# A minibinder for a Thermotogota DNA repair methyltransferase

An asparagine stands on one helix of the target, a small polar side chain among valine, phenylalanine and leucine neighbours. The protein is methylated-DNA--[protein]-cysteine S-methyltransferase from a Thermotogota bacterium, and the binder is a helical chain of 80 residues. All structures here are computer models, and all outcomes are predictions made by scoring them, not measurements.

Target sequence: MIGIIPAAPGSVRIHVIDGALVRVELLNERLEAVPLHPFTEEFREYLQGRRSSFNLPFAFSTISATPFQEKVFRVVSTIPYGEVLTYSEVGRRIDPERGTKLARAVGQALKKNPLPIVIPCHRVVGKGDLGGFSPSLSWKVFLLNLERGTSKAVNEL

Starting binder: QDDFPGRAYALLMADFVRRNPEAQRFETASDRDWRRVERLFSGERARLLARFRRGSPEERREIAREFDGLFARMLEELRR

In silico complex, binder last:
């Protein structure tokens, strides 16, 4: 089953199988909204800044991920709403001794994230730059701005 | 080891966009235009980040305002 939620950079398309979220796609195209209760309501609330977390079923066993990718996704899922870490910082949380050498591998794992937004890969940035993002940096800026504008941590700079 | 200065660029840009409605163009620009603009300003960004990394809290507040100037010029360039 498919849901579509409009957003400023384009659209969010979600895929649900057996009542579980299995894919989220960020699209540059503006597509007609397609309701899918209760999934599309939570995404719409998030995209409007009215929700900071999701109560939607998914499992790492239902998404195709290597053991390393799963470690990355689990660490990234701990980054609070409105906050960020660098790729090196994520790597150090996986391996405190060698983790700074994992920054590139962390980035590669995040390119394979099947559930952007829910697994908040947009909260991982480069040292002194935005890093990459699919489908576009505009999506990354939009998500960061959205969360920064409503987060309790907004003034820590 | 805390990498706060590394995180600062992304957070400062998000704060700039939030404060400046016309900066919503950063949220809709093509990747081609984004790559062009980031490359064009990469030297200035690097110099500001180096000063930010060395700076006291007071100096960092002033440098943050200089980042606003950088972001405004990046936004202007995206118009072209």
């Amino acid at each position: 089953m498919i849901g579509i939620i409009p957003a400023a950079p384009g659209s969010v398309r979600i895929h649900v199988i057996d009542g579980a979220l299995v894919r989220v796609e960020l699209l540059n195209e503006r597509l007609e909204a397609v309701p899918l209760h209760p999934f599309t309501e939570e995404f719409r609330e998030y995209l409007q800044g009215r929700r900071s977390s999701f109560n939607l079923p998914f499992a790492f066993s239902t998404i195709s991920a290597t053991p390393f990718q799963e470690k990355v996704f689990r660490v990234v899922s701990t980054i609070p709403y409105g906050e960020v870490l660098t790729y090196s910082e994520v790597g150090r949380r996986i391996d405190p001794e060698r983790g700074t050498k994992l920054a590139r591998a962390v980035g590669q794992a995040l390119k394979k994230n099947p559930l952007p937004i829910v697994i908040p890969c947009h909260r991982v940035v480069g040292k002194g730059d935005l890093g990459g993002f699919s489908p576009s940096l505009s999506w990354k800026v939009f998500l960061l701005n959205l969360e920064r504008g409503t987060s309790k941590a907004v003034n820590e700079l | 080891q805390d990498d706060f200065p590394g995180r600062a660029y992304a957070l400062l840009m998000a704060d700039f966009v939030r404060r400046n409605p016309e900066a919503q163009r950063f949220e809709t620009a093509s990747d081609r235009d984004w790559r062009r603009v980031e490359r064009l300003f990469s030297g200035e960004r690097a110099r500001l980040l180096a000063r930010f990394r060395r700076g006291s809290p007071e100096e960092r507040r002033e440098i943050a305002r200089e980042f606003d100037g950088l972001f405004a010029r990046m936004l202007e360039e995206l118009r072209r």

Substitutions are always in the binder, and each design is compared with the incumbent, the best one so far.

## The second helix and the amino-terminal region

The binder's Glu27 lies against the target's Val141 and Phe142 and hydrogen bonds to that asparagine, Asn145. What does Glu27Ala do? The design ranks lower. Alanine still touches Phe142 and its backbone bonds to the target's Ser138, but the binder's Trp34 loses its own bond to that serine. The likely cost is that a methyl group cannot reach or hydrogen bond to Asn145.

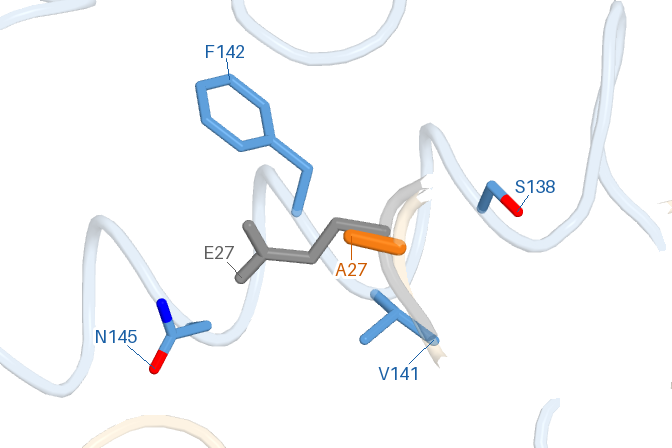
Glu27Ala beside Ser138, Val141, Phe142 and Asn145, with the old side chain gray, the new one orange and target residues blue. The close-ups each come from a single predicted structure, whose polar contacts are dashed; some don't hold up in repeat predictions, and the text doesn't count them.

What about Pro5Lys/Leu11Asn, where the proline has no lasting contact and the leucine rests on the target's Val84, Arg148 and Leu157? Predicted binding is stronger, and this becomes the incumbent. Lys5 makes no consistent contact and Asn11 keeps only Arg148, while the binder's Asp3 gains a salt bridge to the target's Arg92 but comes near Glu89. The start of the helix may have resettled, though neither substitution can be credited alone.

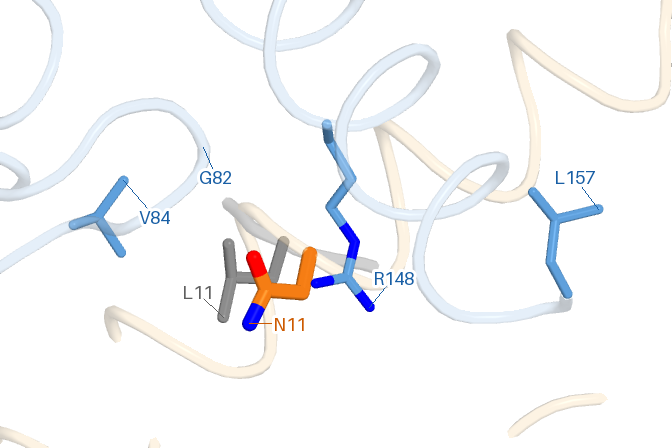
Leu11Asn with the target's Val84, Arg148 and Leu157.

Asp3 now hydrogen bonds to Thr86 and pairs with Arg92, close to the like charge of Glu89. How does Asp3Gly fare? It is superior by the score and is carried forward. Glycine gives up those side-chain contacts and bonds to Glu89 through its backbone. Separating two crowded carboxylates probably outweighs the lost salt bridge.

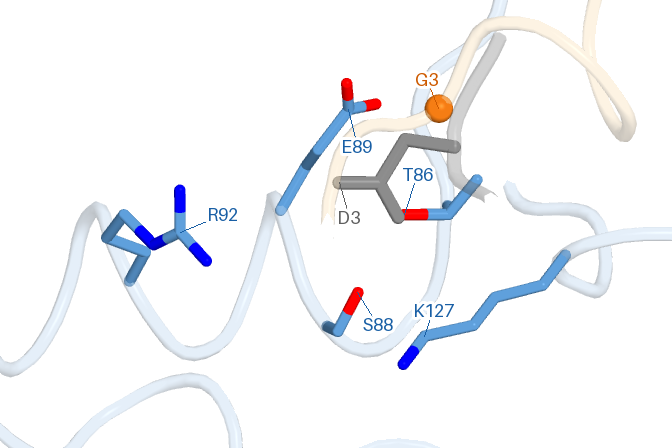
Asp3Gly with the target's Thr86, Glu89 and Arg92.

In this new background, Glu27 still meets Val141, Phe142 and Asn145. What does Glu27Ala do here? Predicted affinity is much lower. Alanine touches only Phe142, which again suggests that the glutamate's reach and polar tip matter.

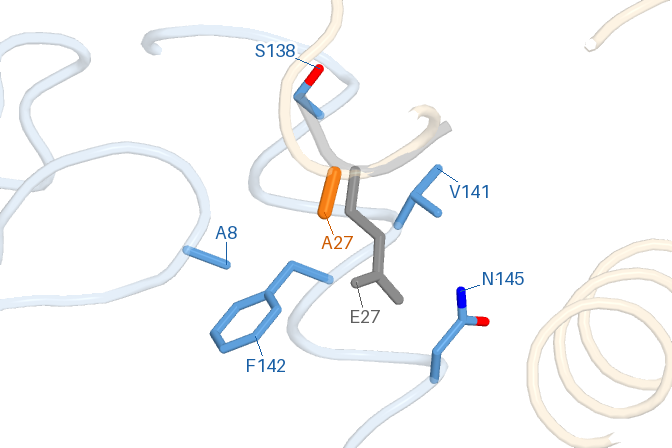
Glu27Ala with the target's Val141, Phe142 and Asn145.

## Contacts across the helices

Consider Lys5Glu/Trp34Leu/Leu70Phe. Lys5 grazes the target's Lys127 and Gly128, Trp34 covers Leu137, Ser138 and Val141 and bonds to the serine, and Leu70 has no regular target contact. Where does the trio rank? Higher, making it the incumbent. Glu5 grazes the same pair, Leu34 keeps Leu137 and Ser138 without the hydrogen bond, and Phe70 stays off the interface. An acid may suit Lys127 better, but the contacts leave the gain unexplained.

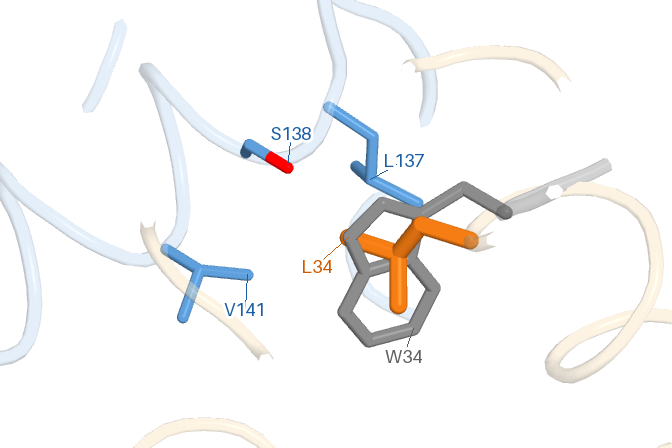
Trp34Leu with the target's Leu137, Ser138 and Val141.

With leucine at 34, what follows when Glu27Ala removes the side chain spanning Val141, Phe142 and Asn145? The design is far inferior by the score. The model cannot place the binder with confidence, suggesting that the glutamate helps fix the whole arrangement.

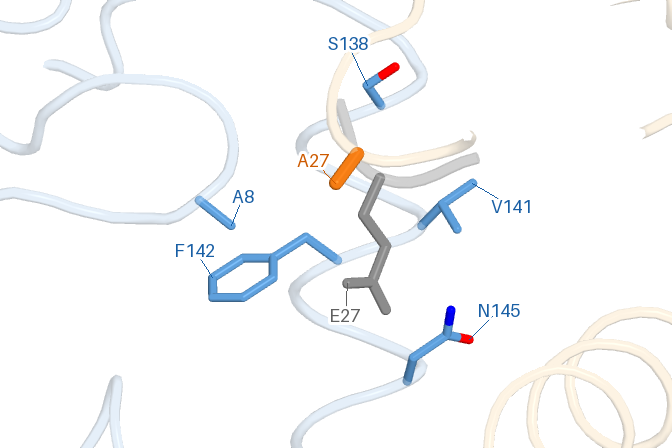
Glu27Ala, laid onto the earlier design's pose, with the target's Val141, Phe142 and Asn145.

Gln1, at the binder's tip, has no persistent partner. Does Gln1Asp matter? The rank is about the same, and the incumbent stays. Asp1 approaches the like charge of Glu89, and the binder's Gly3 loses its backbone bond there. A mobile chain end may accommodate such a charge cheaply.

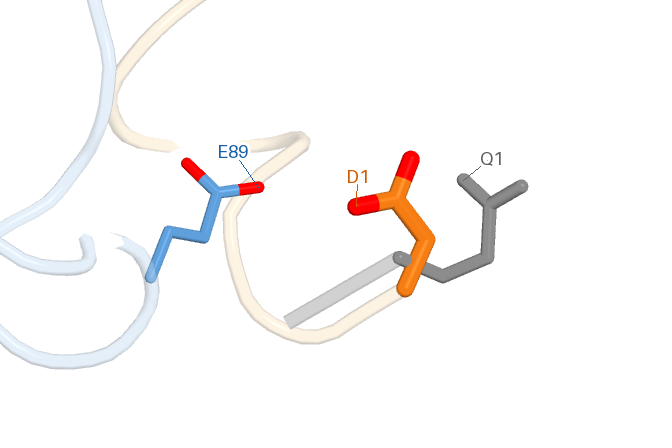
Gln1Asp with the target's Glu89.

What of Glu5Lys/Glu27Ala, which reverses the charge brushing Lys127 and trims the partner of Asn145? Predicted binding is much weaker, with no reliable placement. Glu27Ala alone does as much, so we learn little about the lysine.

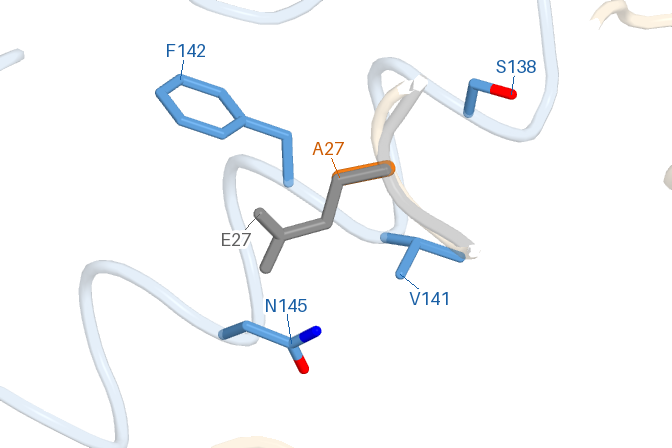
Glu27Ala with the target's Ser138, Val141, Phe142 and Asn145.

The binder's Asp2 forms a salt bridge with Arg92, its Val17 touches Asn145, and its Leu49 lies on Gly128. How does Asp2Glu/Val17Glu/Leu49Tyr compare? It ranks far lower, and its position on the target is uncertain. A charge at 17 or a large ring against the glycine loop could be responsible, but the three effects cannot be separated.

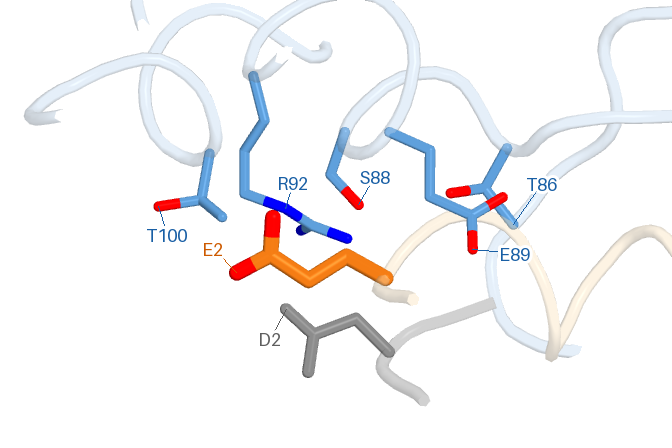
Asp2Glu, laid onto the earlier design's pose, near the target's Glu89 and Arg92.

Asn11 touches only the target's Arg148. What does Asn11Phe bring? Predicted affinity is essentially unchanged, so the asparagine remains. The ring adds Ala153 and Leu157, and the binder's Phe52 also reaches Leu157, but its Asp15 loses a salt bridge to Arg148. Extra packing and lost charge pairing may cancel.

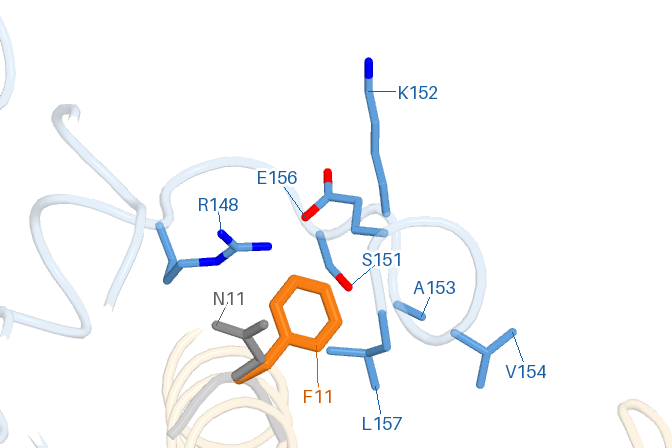
Asn11Phe with the target's Arg148, Ala153 and Leu157.

## The surface from Phe133 to Asn145

Glu27 has hydrophobic neighbours in Val141 and Phe142, alongside its bond to Asn145. How does Glu27Phe do? It is inferior by the score. The ring contacts all three and the target's Ala8, but cannot make the glutamate's hydrogen bond. Taken with alanine, this suggests that packing only partly replaces the polar interaction.

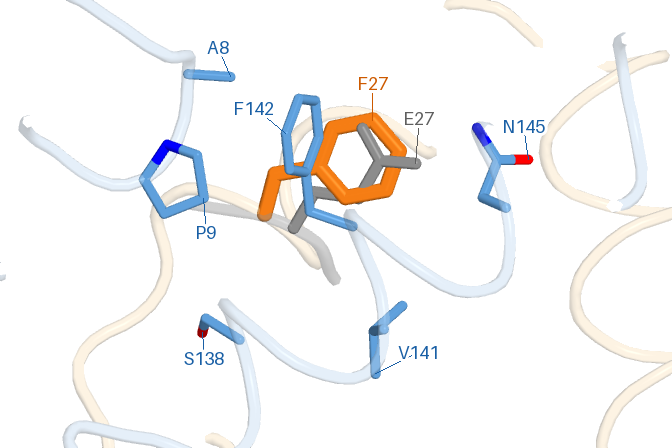
Glu27Phe with the target's Ala8, Val141, Phe142 and Asn145.

Next comes Asp2Glu/Phe26Trp/Leu49Asp, altering the partner of Arg92, a residue whose backbone bonds to Ser138, and the leucine on Gly128. What is the result? Predicted binding is far weaker, and no dependable arrangement emerges. Both designs that change positions 2 and 49 fare badly, yet neither isolates a cause.

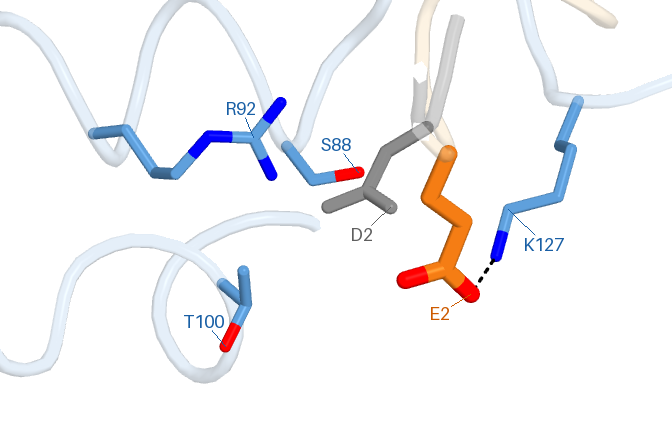
Asp2Glu with the target's Ser88, Arg92 and Lys127.

The binder's Asp31 sits against the target's Ser136 and hydrogen bonds to the backbone of Leu137. What happens with Asp31Ser? The design ranks much lower. Serine keeps the Ser136 contact but loses the bond. Leu137 begins a helix, where exposed backbone NH groups suit a carboxylate, and the shorter, neutral serine is probably a poor stand-in.

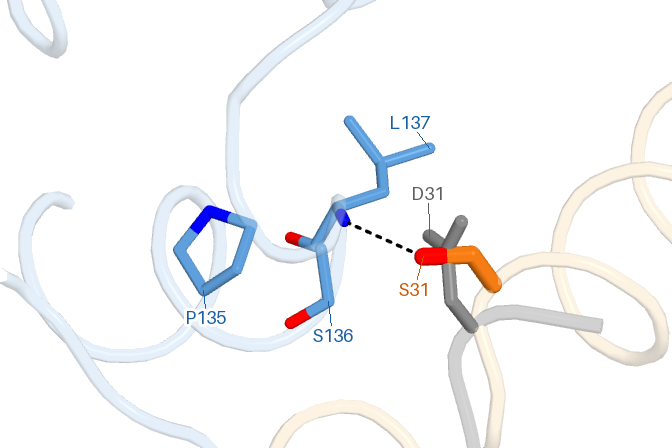
Asp31Ser with the target's Pro135, Ser136 and Leu137.

How about Glu5Lys/Phe26Leu/Glu27Ala, changing the residues beside Lys127, Ser138 and Asn145 respectively? Predicted affinity falls steeply, and the model settles on no convincing complex. Losing Glu27 could account for this, leaving Leu26 unjudged.

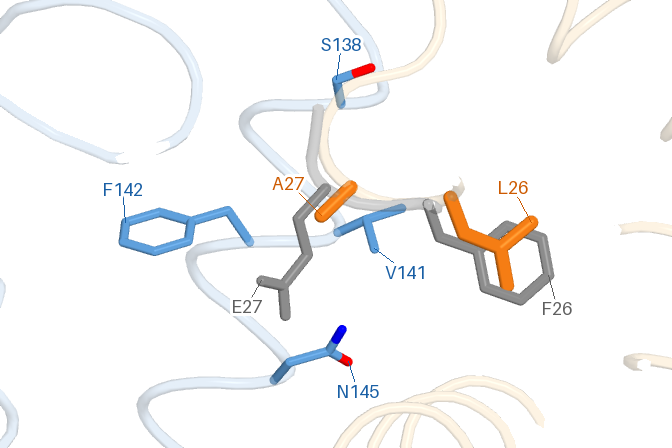
Glu27Ala and Phe26Leu with the target's Ser138, Val141, Phe142 and Asn145.

The binder's Arg35 hydrogen bonds to the backbone of the target's Phe133. Where does Arg35His land? It is about level by the score and is not adopted. Histidine trades the bond for contact with Leu137, apparently an even exchange.

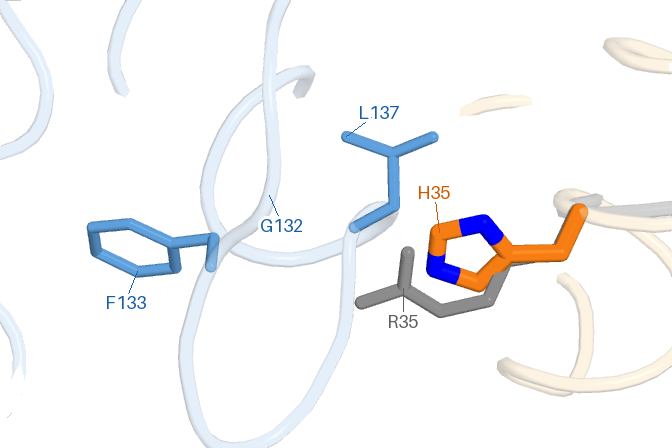
Arg35His with the target's Gly132, Phe133 and Leu137.

Arg25 has no stable target contact, while nearby Glu27 holds Asn145. What does Arg25Ala/Glu27Ala give? A design that ranks far lower and cannot be confidently positioned. Removing a positive charge along with the negative one does not compensate, consistent with Glu27 acting through a local contact.

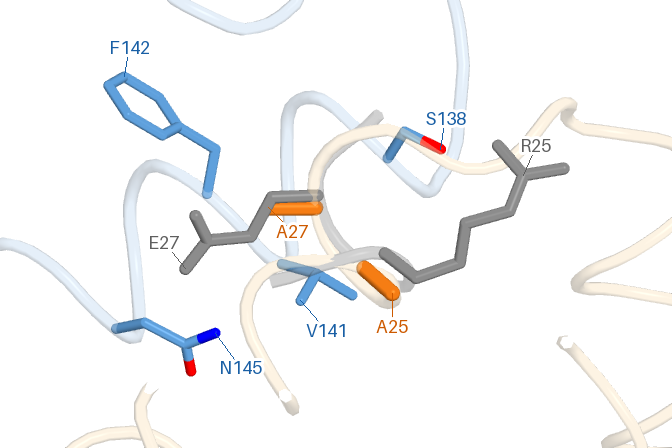
Glu27Ala and Arg25Ala with the target's Ser138, Val141, Phe142 and Asn145.

And Gln1Asp/Glu27Ala, which puts an acid on the free tip while taking away the one at Asn145? Predicted binding is much weaker. Ala27 touches only Phe142, Asp1 nears Glu89, and the binder's Arg7 adds packing on Glu89 as Gly3 loses its bond. Since Gln1Asp alone is neutral, the alanine is the likely cause.

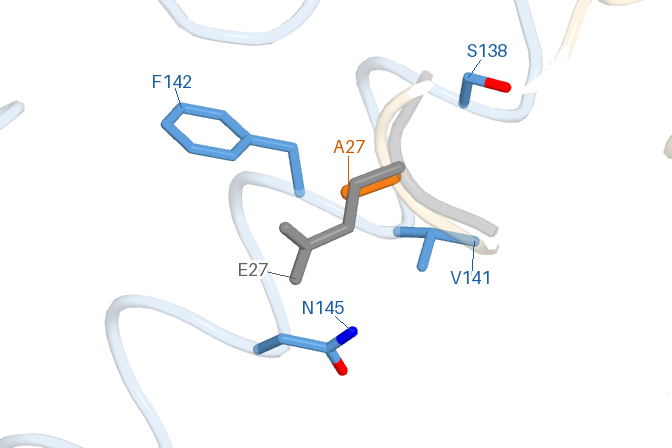
Glu27Ala with the target's Val141, Phe142 and Asn145.

Glu5 skims Lys127 and Gly128, Asn11 touches Arg148, and Glu27 bonds to Asn145. How does the more hydrophobic Glu5Met/Asn11Leu/Glu27Ala perform? It is greatly inferior by the score. Met5 finds no steady partner, Leu11 regains Val84 and Leu157, and Ala27 touches only Val141. The first helix gains packing around Leu85, Val125 and Leu157 but loses some at Leu130, Val141 and Asn145. That shift apparently cannot make up for the glutamate.

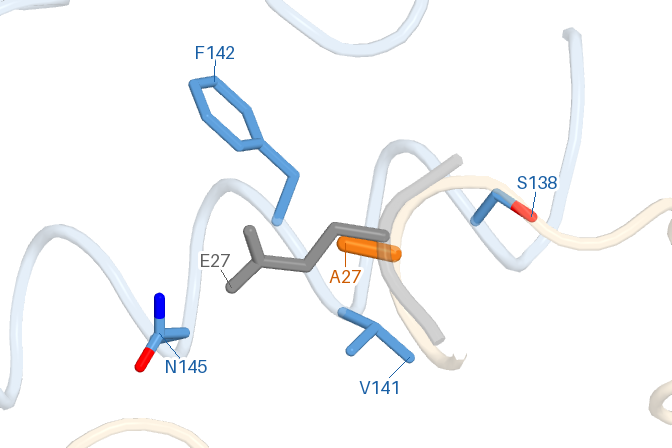
Glu27Ala with the target's Ser138, Val141, Phe142 and Asn145.

## What the target wants

The best design is the one produced by Lys5Glu/Trp34Leu/Leu70Phe. Relative to the start it carries Asp3Gly/Pro5Glu/Leu11Asn/Trp34Leu/Leu70Phe, and it ranks far higher, with a confidently modelled interface.

Final binder: QDGFEGRAYANLMADFVRRNPEAQRFETASDRDLRRVERLFSGERARLLARFRRGSPEERREIAREFDGFFARMLEELRR

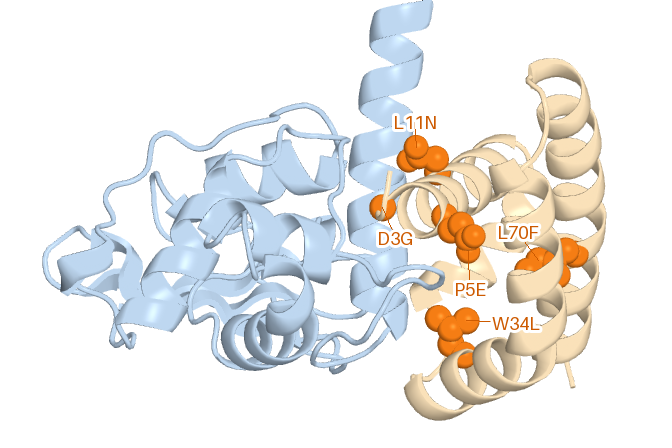
The whole final complex, with the target pale blue, the binder pale orange and side chains that differ from the start as orange spheres.

The predictions favor two acidic anchors on the binder: glutamate at 27, lying across the target's Val141 and Phe142 to bond with Asn145, and aspartate at 31, meeting the backbone of Leu137. They also favor glycine over aspartate at 3, beside the target's Glu89.

The final model includes salt bridges from the binder's Asp2, Arg7 and Asp15 to Arg92, Glu89 and Arg148 respectively, and packing from its Tyr9, Met13, Val17, Leu34 and Leu49, though none of these is tested alone. Binder positions 1, 11 and 35 tolerate the single alternatives tried.

The predictions argue against alanine or phenylalanine at 27, serine at 31, and the combinations tried that alter both 2 and 49. On this surface, added hydrophobic contact brings no predicted gain at 11 or 27, where it comes at the price of a polar bond.